User: What is the target, and where does the binder sit?

Reply: It is a DsrE family protein, or possibly one domain of it, from an unclassified Caldivirga. The binder, a nanobody, sits on a patch of helices and loops that mixes charged and hydrophobic side chains.

User: Here are the sequences, numbered sequentially rather than by an antibody scheme.

Target: MVKVLFLIMSGDQKMDLALRMAAASVANKRFDDLKVIFFGPSQERLLNLQGQAKEDFDMLLKSGNVDSACVNYAKGKGIDSSLLKLKLDLKPAGDRLAYYVNNGYQVLTF

Starting nanobody: QVQLVESGGGLVQPGRSLRLSCAASGYSIEYISTAWYRQAPGKQRELVASIIGEDDTTYADSVKGRFTISRDNGKNTVYLQMNSLKPEDTAVYYCNVGRSEYWGQGTQVTVSS

Computed backbone of the complex, before any changes:
Amino acid sequence: MVKVLFLIMSGDQKMDLALRMAAASVANKRFDDLKVIFFGPSQERLLNLQGQAKEDFDMLLKSGNVDSACVNYAKGKGIDSSLLKLKLDLKPAGDRLAYYVNNGYQVLTF
Amino acid sequence: QVQLVESGGGLVQPGRSLRLSCAASGYSIEYISTAWYRQAPGKQRELVASIIGEDDTTYADSVKGRFTISRDNGKNTVYLQMNSLKPEDTAVYYCNVGRSEYWGQGTQVTVSS
């Protein structure tokens, strides 16, 4: 069965919909595995998530479905400490993307 | 590439202490979670302790009050201080960083009279 990587870049309602879809997909076991990487503006929106999007993110993080947010983007925006308080791992996004692609994950971008 | 080198295991008597070290490369442990797991023969690998950020720690019930996870960001090294060791703590101990696929070779801890 298929393994997917949600690469969430958008910092607007597109992100909220991606989180909703990812959380529902995990809950309904639609894929063999689902991982999330946050890269770019989405990392800033993480700090202000509310409502259903916040619940979906928290569930995905607790269930081990969030790989990381990009460490270099976070440092460049000065939000690295704030993102760590969310219990996010900060990793080089390029290296993580390459890992998942080389291990047969299909990439969905938002 | 991430590399993990565990050390500090050995044979000790019950009630004694050991300190495990895990030297990491590839990731800065300041920015990721780090954890110690253990696996006894014939059992599944189990989480022993984890830390993320400055002080967000989690411990297995069986080790609370006896084990302490800590780290030195300057040395990119995570530690497990194991006090009041019991025979039930006998296992191979592994570190993991970033909740990732990378594992070291492990270090054997044996607690026996």
């Amino acid at each position: 069965m298929v393994k997917v990587l949600f690469l969430i870049m958008s910092g607007d309602q597109k992100m909220d919909l991606a989180l909703r879809m990812a959380a529902a997909s995990v809950a309904n076991k639609r894929f063999d595995d689902l991982k999330v990487i946050f890269f770019g503006p989405s990392q800033e929106r993480l700090l202000n998530l509310q409502g259903q999007a916040k619940e979906d993110f928290d569930m995905l993080l607790k269930s081990g479905n969030v790989d990381s947010a990009c460490v270099n983007y976070a440092k460049g925006k000065g939000i690295d400490s704030s993102l760590l308080k969310l219990k996010l791992d900060l990793k080089p996004a390029g290296d993580r993307l390459a890992y998942y692609v080389n291990n047969g994950y299909q990439v969905l971008t938002f | 590439q991430v590399q993990l080198v565990e050390s500090g295991g050995g044979l000790v008597q019950p009630g004694r202490s050991l300190r495990l070290s895990c030297a990491a490369s590839g990731y800065s442990i300041e920015y990721i979670s780090t954890a110690w797991y253990r696996q006894a023969p014939g059992k599944q690998r189990e989480l022993v302790a984890s830390i993320i950020g400055e002080d967000d720690t989690t411990y297995a019930d069986s080790v609370k009050g006896r084990f302490t996870i800590s780290r030195d960001n300057g040395k990119n090294t995570v530690y497990l201080q194991m006090n009041s060791l019991k025979p039930e703590d006998t296992a191979v101990y592994y570190c993991n960083v970033g909740r990732s696929e990378y594992w070291g070779q492990g270090t054997q801890v044996t607690v026996s009279s």

Reply: All structures and outcomes here are computed, with no experimental check. Each round is compared with the reference, the best design so far.

User: Is the variant with Gly98Tyr and Arg99Trp, in CDR3, worse at binding than the starting design?

Reply: Yes, it is predicted to be worse. Gly98 loses its backbone hydrogen bond to the target's Lys91, and the tyrosine hardly makes contact. Tryptophan lies against the target's Lys91, Pro92 and Arg96, but gives up arginine's bonds to Asp89 and the Lys87 backbone. The pose shifts, perhaps to accommodate two bulky rings.

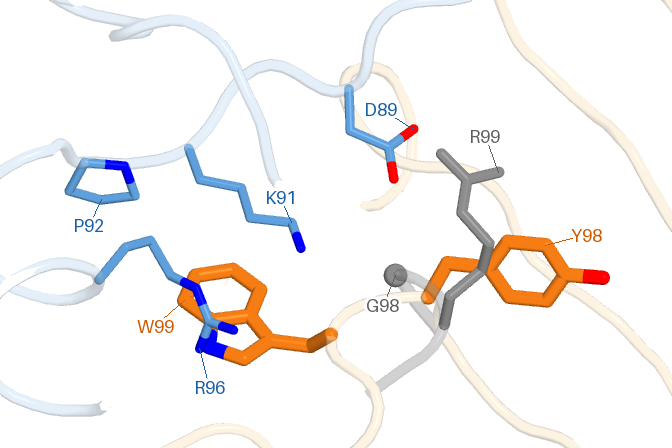
Gly98Tyr and Arg99Trp near the target's Asp89, Lys91, Pro92 and Arg96, with the old binder laid onto the new pose; old side chains are gray, new ones orange and target residues blue. In every panel, a dashed line is a polar contact in that particular model; the text follows the consensus of the predictions, so the two can differ.

User: Assess whether Ile32Tyr, in CDR1, damages binding.

Reply: It does; predicted binding suffers. Isoleucine rests against the target's Asp89, whereas tyrosine leans on Lys91. The binder's Tyr27 loses that lysine, though it gains a hydrogen bond to the target's Asp95. The ring may be too large here.

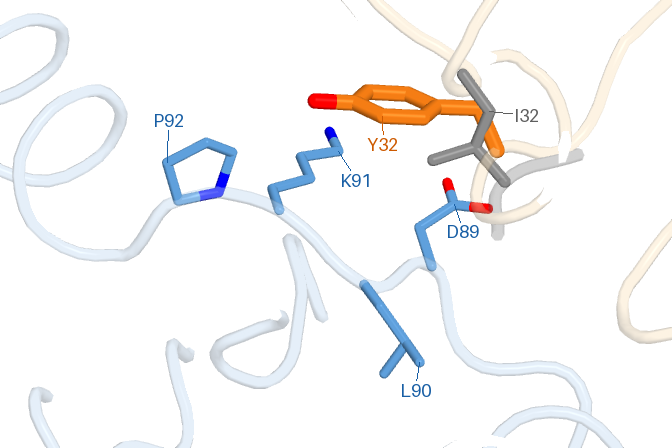
Ile32Tyr with the target's Asp89, Leu90, Lys91 and Pro92.

User: How would you describe the impact of Thr57Ile, in CDR2?

Reply: Positive, the predictions suggest, and this becomes the reference. Neither residue touches the target consistently, so the contacts don't explain the gain.

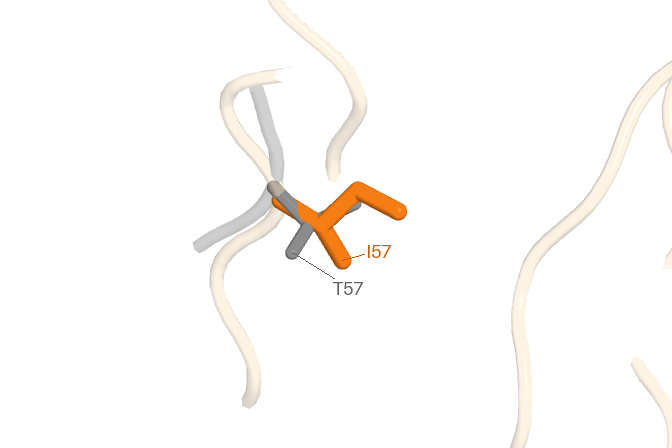
Thr57Ile, with no target residue near enough to draw.

User: Is the variant with Ile32Leu and, in CDR2, Glu54Ile worse than the new reference?

Reply: No, they're comparable in the predictions, so neither substitution is kept. Leu32 touches the target's Lys91 as well as Asp89, and Ile54 settles against Leu84 and Lys85, which glutamate only grazes. However, the binder's Tyr31 loses its contact with the target's Lys75 and its hydrogen bond to Asp80, possibly offsetting those gains.

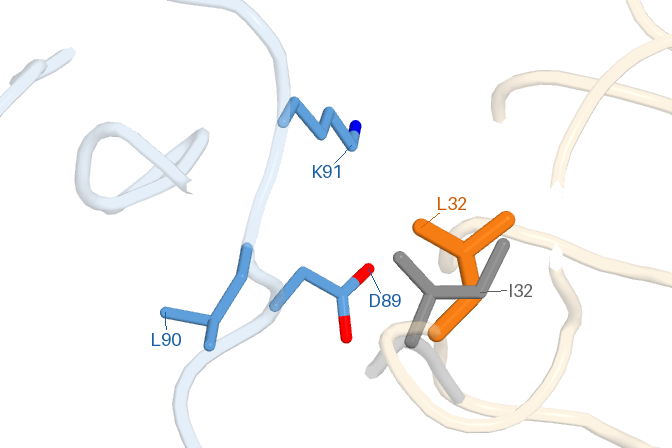
Ile32Leu with the target's Asp89, Leu90 and Lys91.

User: Assess whether Thr58Asp, in CDR2, with Gly98Ser damages binding.

Reply: It doesn't; predicted binding is stable, and the reference stays. Position 58 has no lasting contact either way. Serine hydrogen-bonds to the target's Lys91, as glycine's backbone does. The binder's Glu54 gains hydrogen bonds to the target's Ser81 and Leu84, while its Glu101 leaves the target's Tyr99.

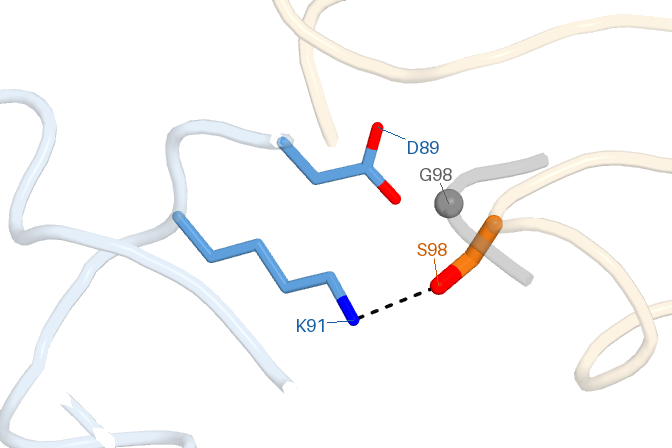
Gly98Ser with the target's Asp89 and Lys91.

User: What is the impact of Ser28Ala, in CDR1?

Reply: Most likely negligible, by the predictions, and it isn't kept. Neither side chain engages the target steadily, so the hydroxyl seems dispensable.

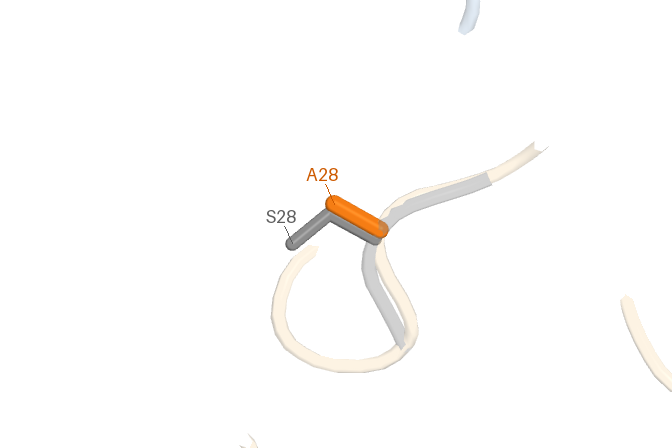
Ser28Ala, with no target residue within drawing range.

User: Is the variant with Gly98Ser and Arg99Lys worse than the reference?

Reply: No, predicted binding is similar, and the reference stands. Ser98 again bonds to the target's Lys91. Lysine keeps arginine's charge but only brushes the target's Leu61, Lys87 and Asp89, losing both the salt bridge and the hydrogen bond. The binder's Glu101 gains a salt bridge to the target's Lys91, which may compensate, though it also nears the like-charged Asp67.

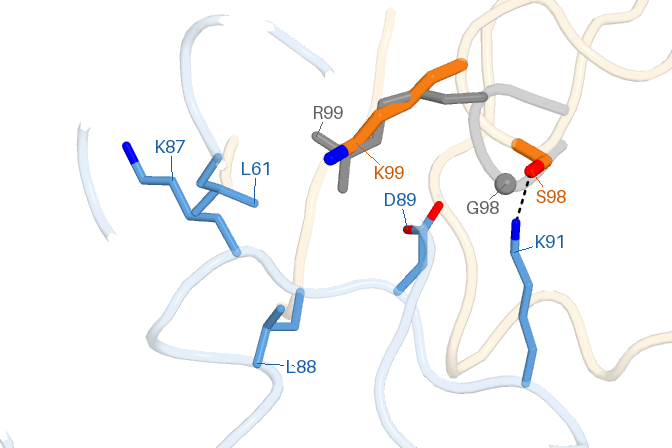
Gly98Ser and Arg99Lys with the target's Leu61, Lys87, Leu88, Asp89 and Lys91.

User: Assess whether Tyr31His, in CDR1, damages binding.

Reply: It does; predicted binding suffers badly. Tyrosine nestles among the target's Val71, Lys75, Asp80, Leu84 and Leu90, hydrogen-bonding to Asp80 and pairing backbones with Leu90. With histidine, no reliable pose emerges. A smaller, more polar ring probably cannot both fill that hydrophobic space and reach the aspartate.

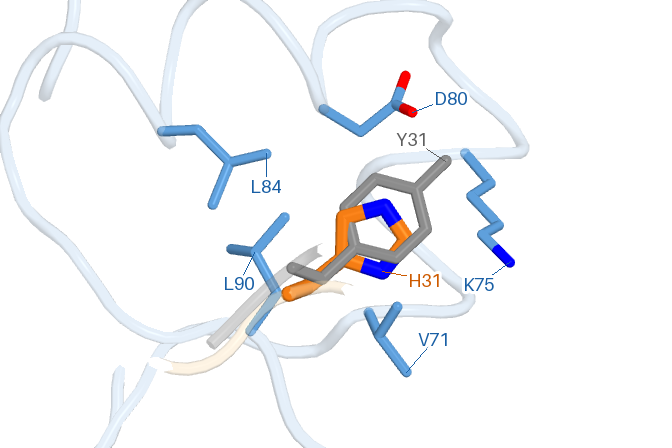
Tyr31His with the target's Val71, Lys75, Asp80, Leu84 and Leu90.

User: How would you describe the impact of Tyr27Glu, in CDR1, with Ile52Gln, in CDR2?

Reply: Strongly negative in the predictions. In the reference, Tyr27 lies against the target's Lys91 and Pro92, and Ile52 against Lys87. The variant has no dependable pose from which to read contacts. Both substitutions trade hydrophobic surface for polar groups, and either could be responsible.

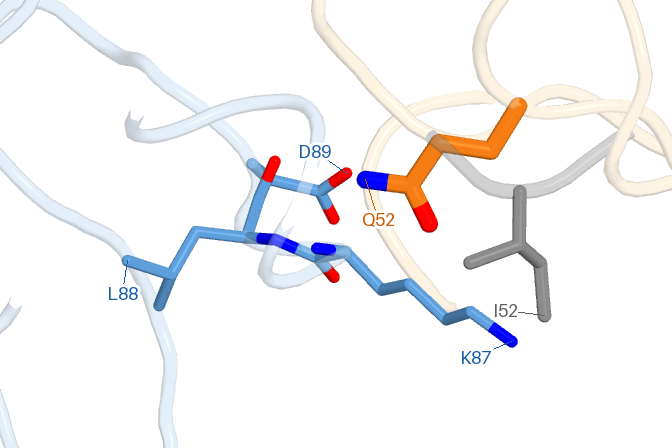
Ile52Gln near the target's Lys87, Leu88 and Asp89, with the variant laid onto the earlier pose.

User: Is Gly98Ser alone worse than the reference?

Reply: No, the two are predicted to be comparable, so it isn't kept. Serine preserves a hydrogen bond to the target's Lys91, and the binder's Ile32 gains contact with that lysine. The binder's Glu101 leaves the target's Tyr99 and approaches Asp67, so gains and losses may cancel.

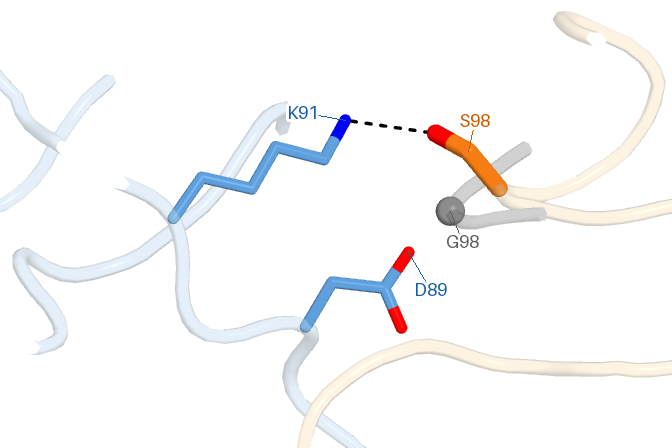
Gly98Ser beside the target's Asp89 and Lys91.

User: Assess whether Glu54Ile with Gly98Ser damages binding.

Reply: It doesn't; modelled binding holds steady, and the reference is unchanged. Ser98 bonds to the target's Lys91 as before. Ile54 covers the target's Ser81, Leu84 and Lys85 more closely than glutamate does, but that extra contact brings no evident benefit.

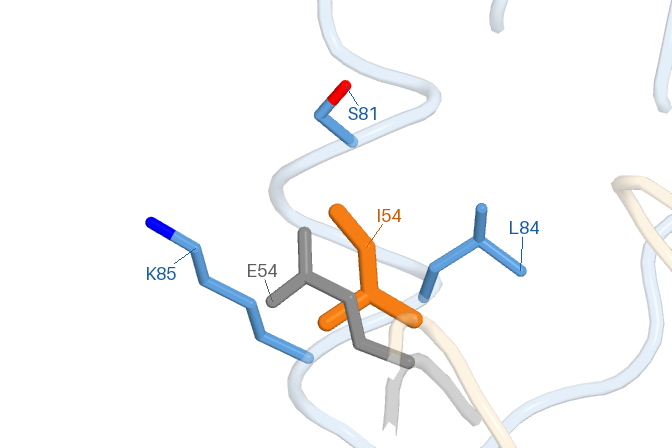
Glu54Ile with the target's Ser81, Leu84 and Lys85.

User: What is the impact of Tyr27Lys with Ile52Val?

Reply: Very negative, the predictions say. Lysine forms a salt bridge with the target's Asp95 but abandons tyrosine's contacts with Lys91 and Pro92. Valine still touches the target's Lys87, as isoleucine does. That makes the missing ring the likelier cause, though neither substitution is tried alone.

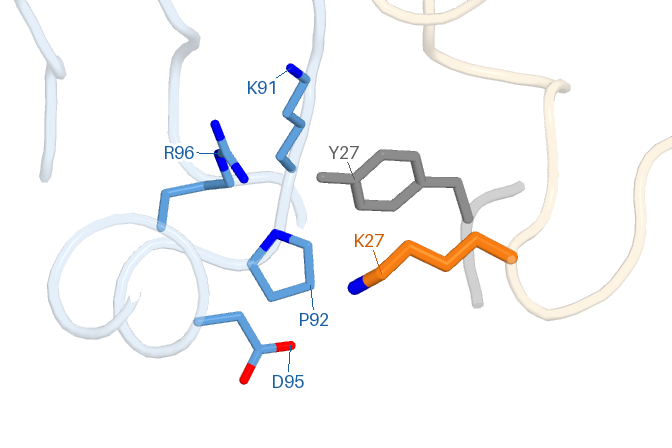
Tyr27Lys with the target's Lys91, Pro92, Asp95 and Arg96.

User: Is the Ile29Val variant, in CDR1, worse than the reference?

Reply: No, they're level in the predictions, and isoleucine stays. Neither residue keeps a contact with the target, and the loop appears to tolerate one less carbon.

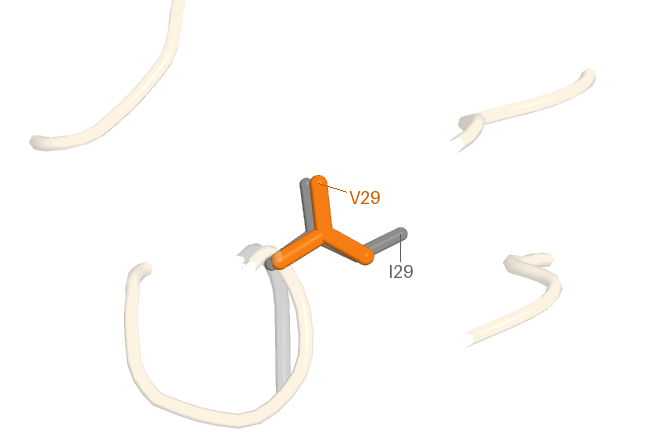
Ile29Val, with no target residue close enough to show.

User: Assess whether Ile32Leu with Gly98Ser damages binding.

Reply: It doesn't; predicted binding improves, and this becomes the reference. Leu32 extends isoleucine's contact with the target's Asp89 to Lys91, and Ser98 hydrogen-bonds to both, where glycine bonds only to Lys91. The binder's Tyr27 reaches the target's Arg96 and its Glu54 bonds to Ser81, although its Arg99 loses the salt bridge to Asp89. Serine alone is neutral, as is leucine alongside Glu54Ile, so the gain may depend on the pairing.

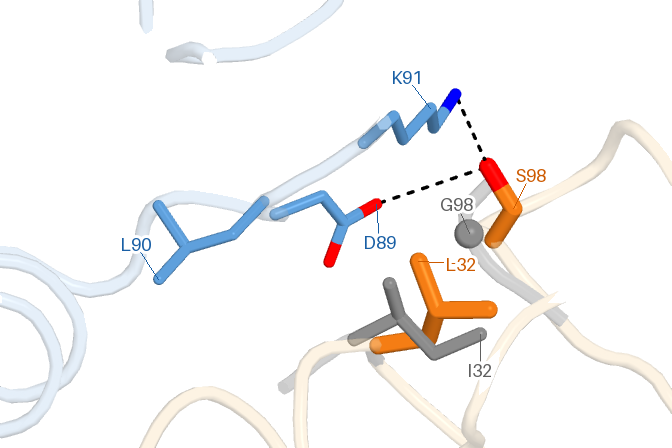
Ile32Leu and Gly98Ser with the target's Asp89, Leu90 and Lys91.

User: How would you describe the impact of Tyr31Phe with Gly53Leu, in CDR2?

Reply: Negative, according to the predictions. Phenylalanine keeps most of tyrosine's contacts, but loses the target's Leu84 and, lacking a hydroxyl, the hydrogen bond to Asp80. Leu53 presses against the target's Leu84 and Lys85, where glycine scarcely reaches the surface, and the binder's Glu54 loses its bond to Ser81. The missing hydroxyl, the added bulk or both could be at fault.

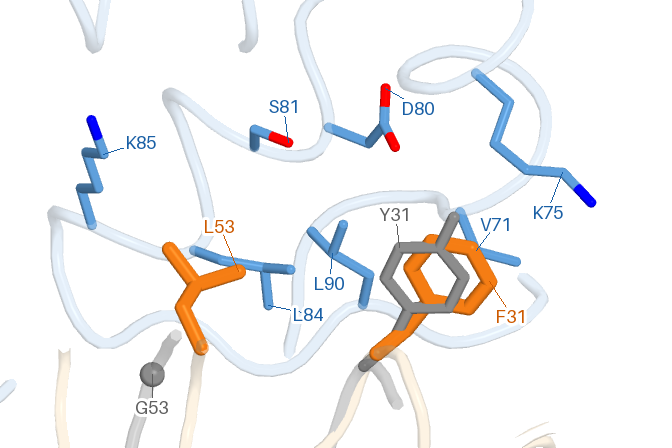
Tyr31Phe and Gly53Leu with the target's Val71, Lys75, Asp80, Ser81, Leu84, Lys85 and Leu90.

User: Is the variant with Glu54Ile and, in CDR3, Ser100Gly worse than the reference?

Reply: No, predicted binding is about equal, and neither is kept. Ile54 exchanges a hydrogen bond to the target's Ser81 for close contact with Ser81, Leu84 and Lys85. Position 100 has no steady contact either way. The binder's Tyr27 gains a bond to the target's Leu90 backbone but slips off Lys91 and Arg96, and its Tyr31 loses Lys75.

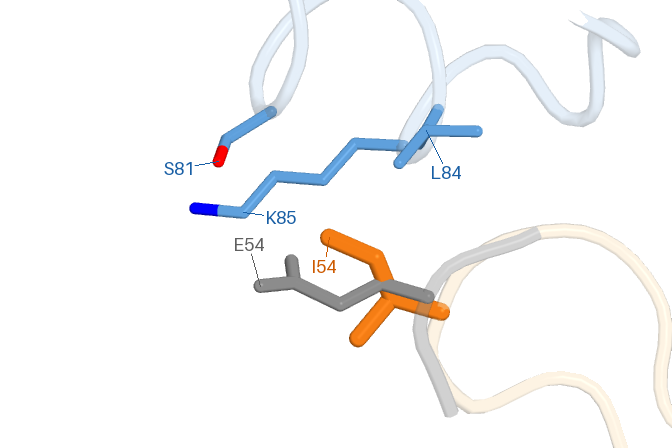
Glu54Ile beside the target's Ser81, Leu84 and Lys85.

User: Which design is best overall?

Reply: The one carrying Ile32Leu, Thr57Ile and Gly98Ser. It is predicted to bind better than the start, with a confidently modelled interface.

Final nanobody: QVQLVESGGGLVQPGRSLRLSCAASGYSIEYLSTAWYRQAPGKQRELVASIIGEDDITYADSVKGRFTISRDNGKNTVYLQMNSLKPEDTAVYYCNVSRSEYWGQGTQVTVSS

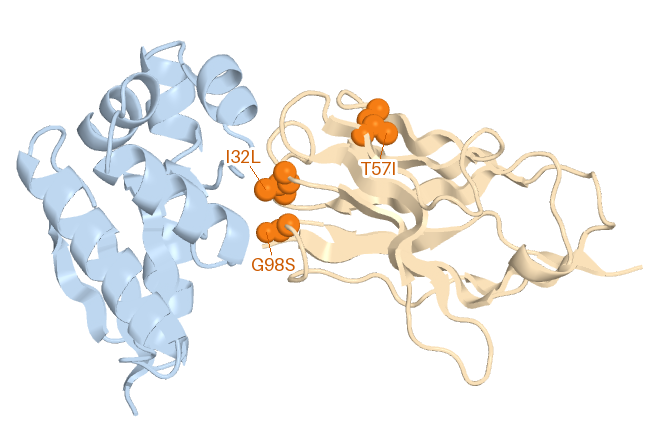
The final complex, with the target pale blue, the binder pale orange and the side chains that differ from the start as orange spheres.

User: What does this target want from a binder?

Reply: The predictions favor two tyrosines in CDR1. Tyr31 has the clearest support, offering a ring to the target's Val71, Leu84 and Leu90 and a hydroxyl to Asp80. Tyr27 covers the target's Lys91 and Pro92, although its role is inferred only from paired substitutions.

Around the target's Asp89 and Lys91, they favor an aliphatic leucine at binder position 32 together with a small hydrogen-bonding serine at 98. The binder's Ile52, Asp56 and Arg99 surround the target's Lys87, and its Glu101 pairs with Lys91 and Arg96. Isoleucine is favored at binder position 57, for reasons the contacts don't reveal.

They argue against histidine at binder position 31 and tyrosine at 32 and, less certainly, against charge at 27 or bulk at 53, 98 and 99. Extra hydrophobic contact at 54 brings no predicted gain.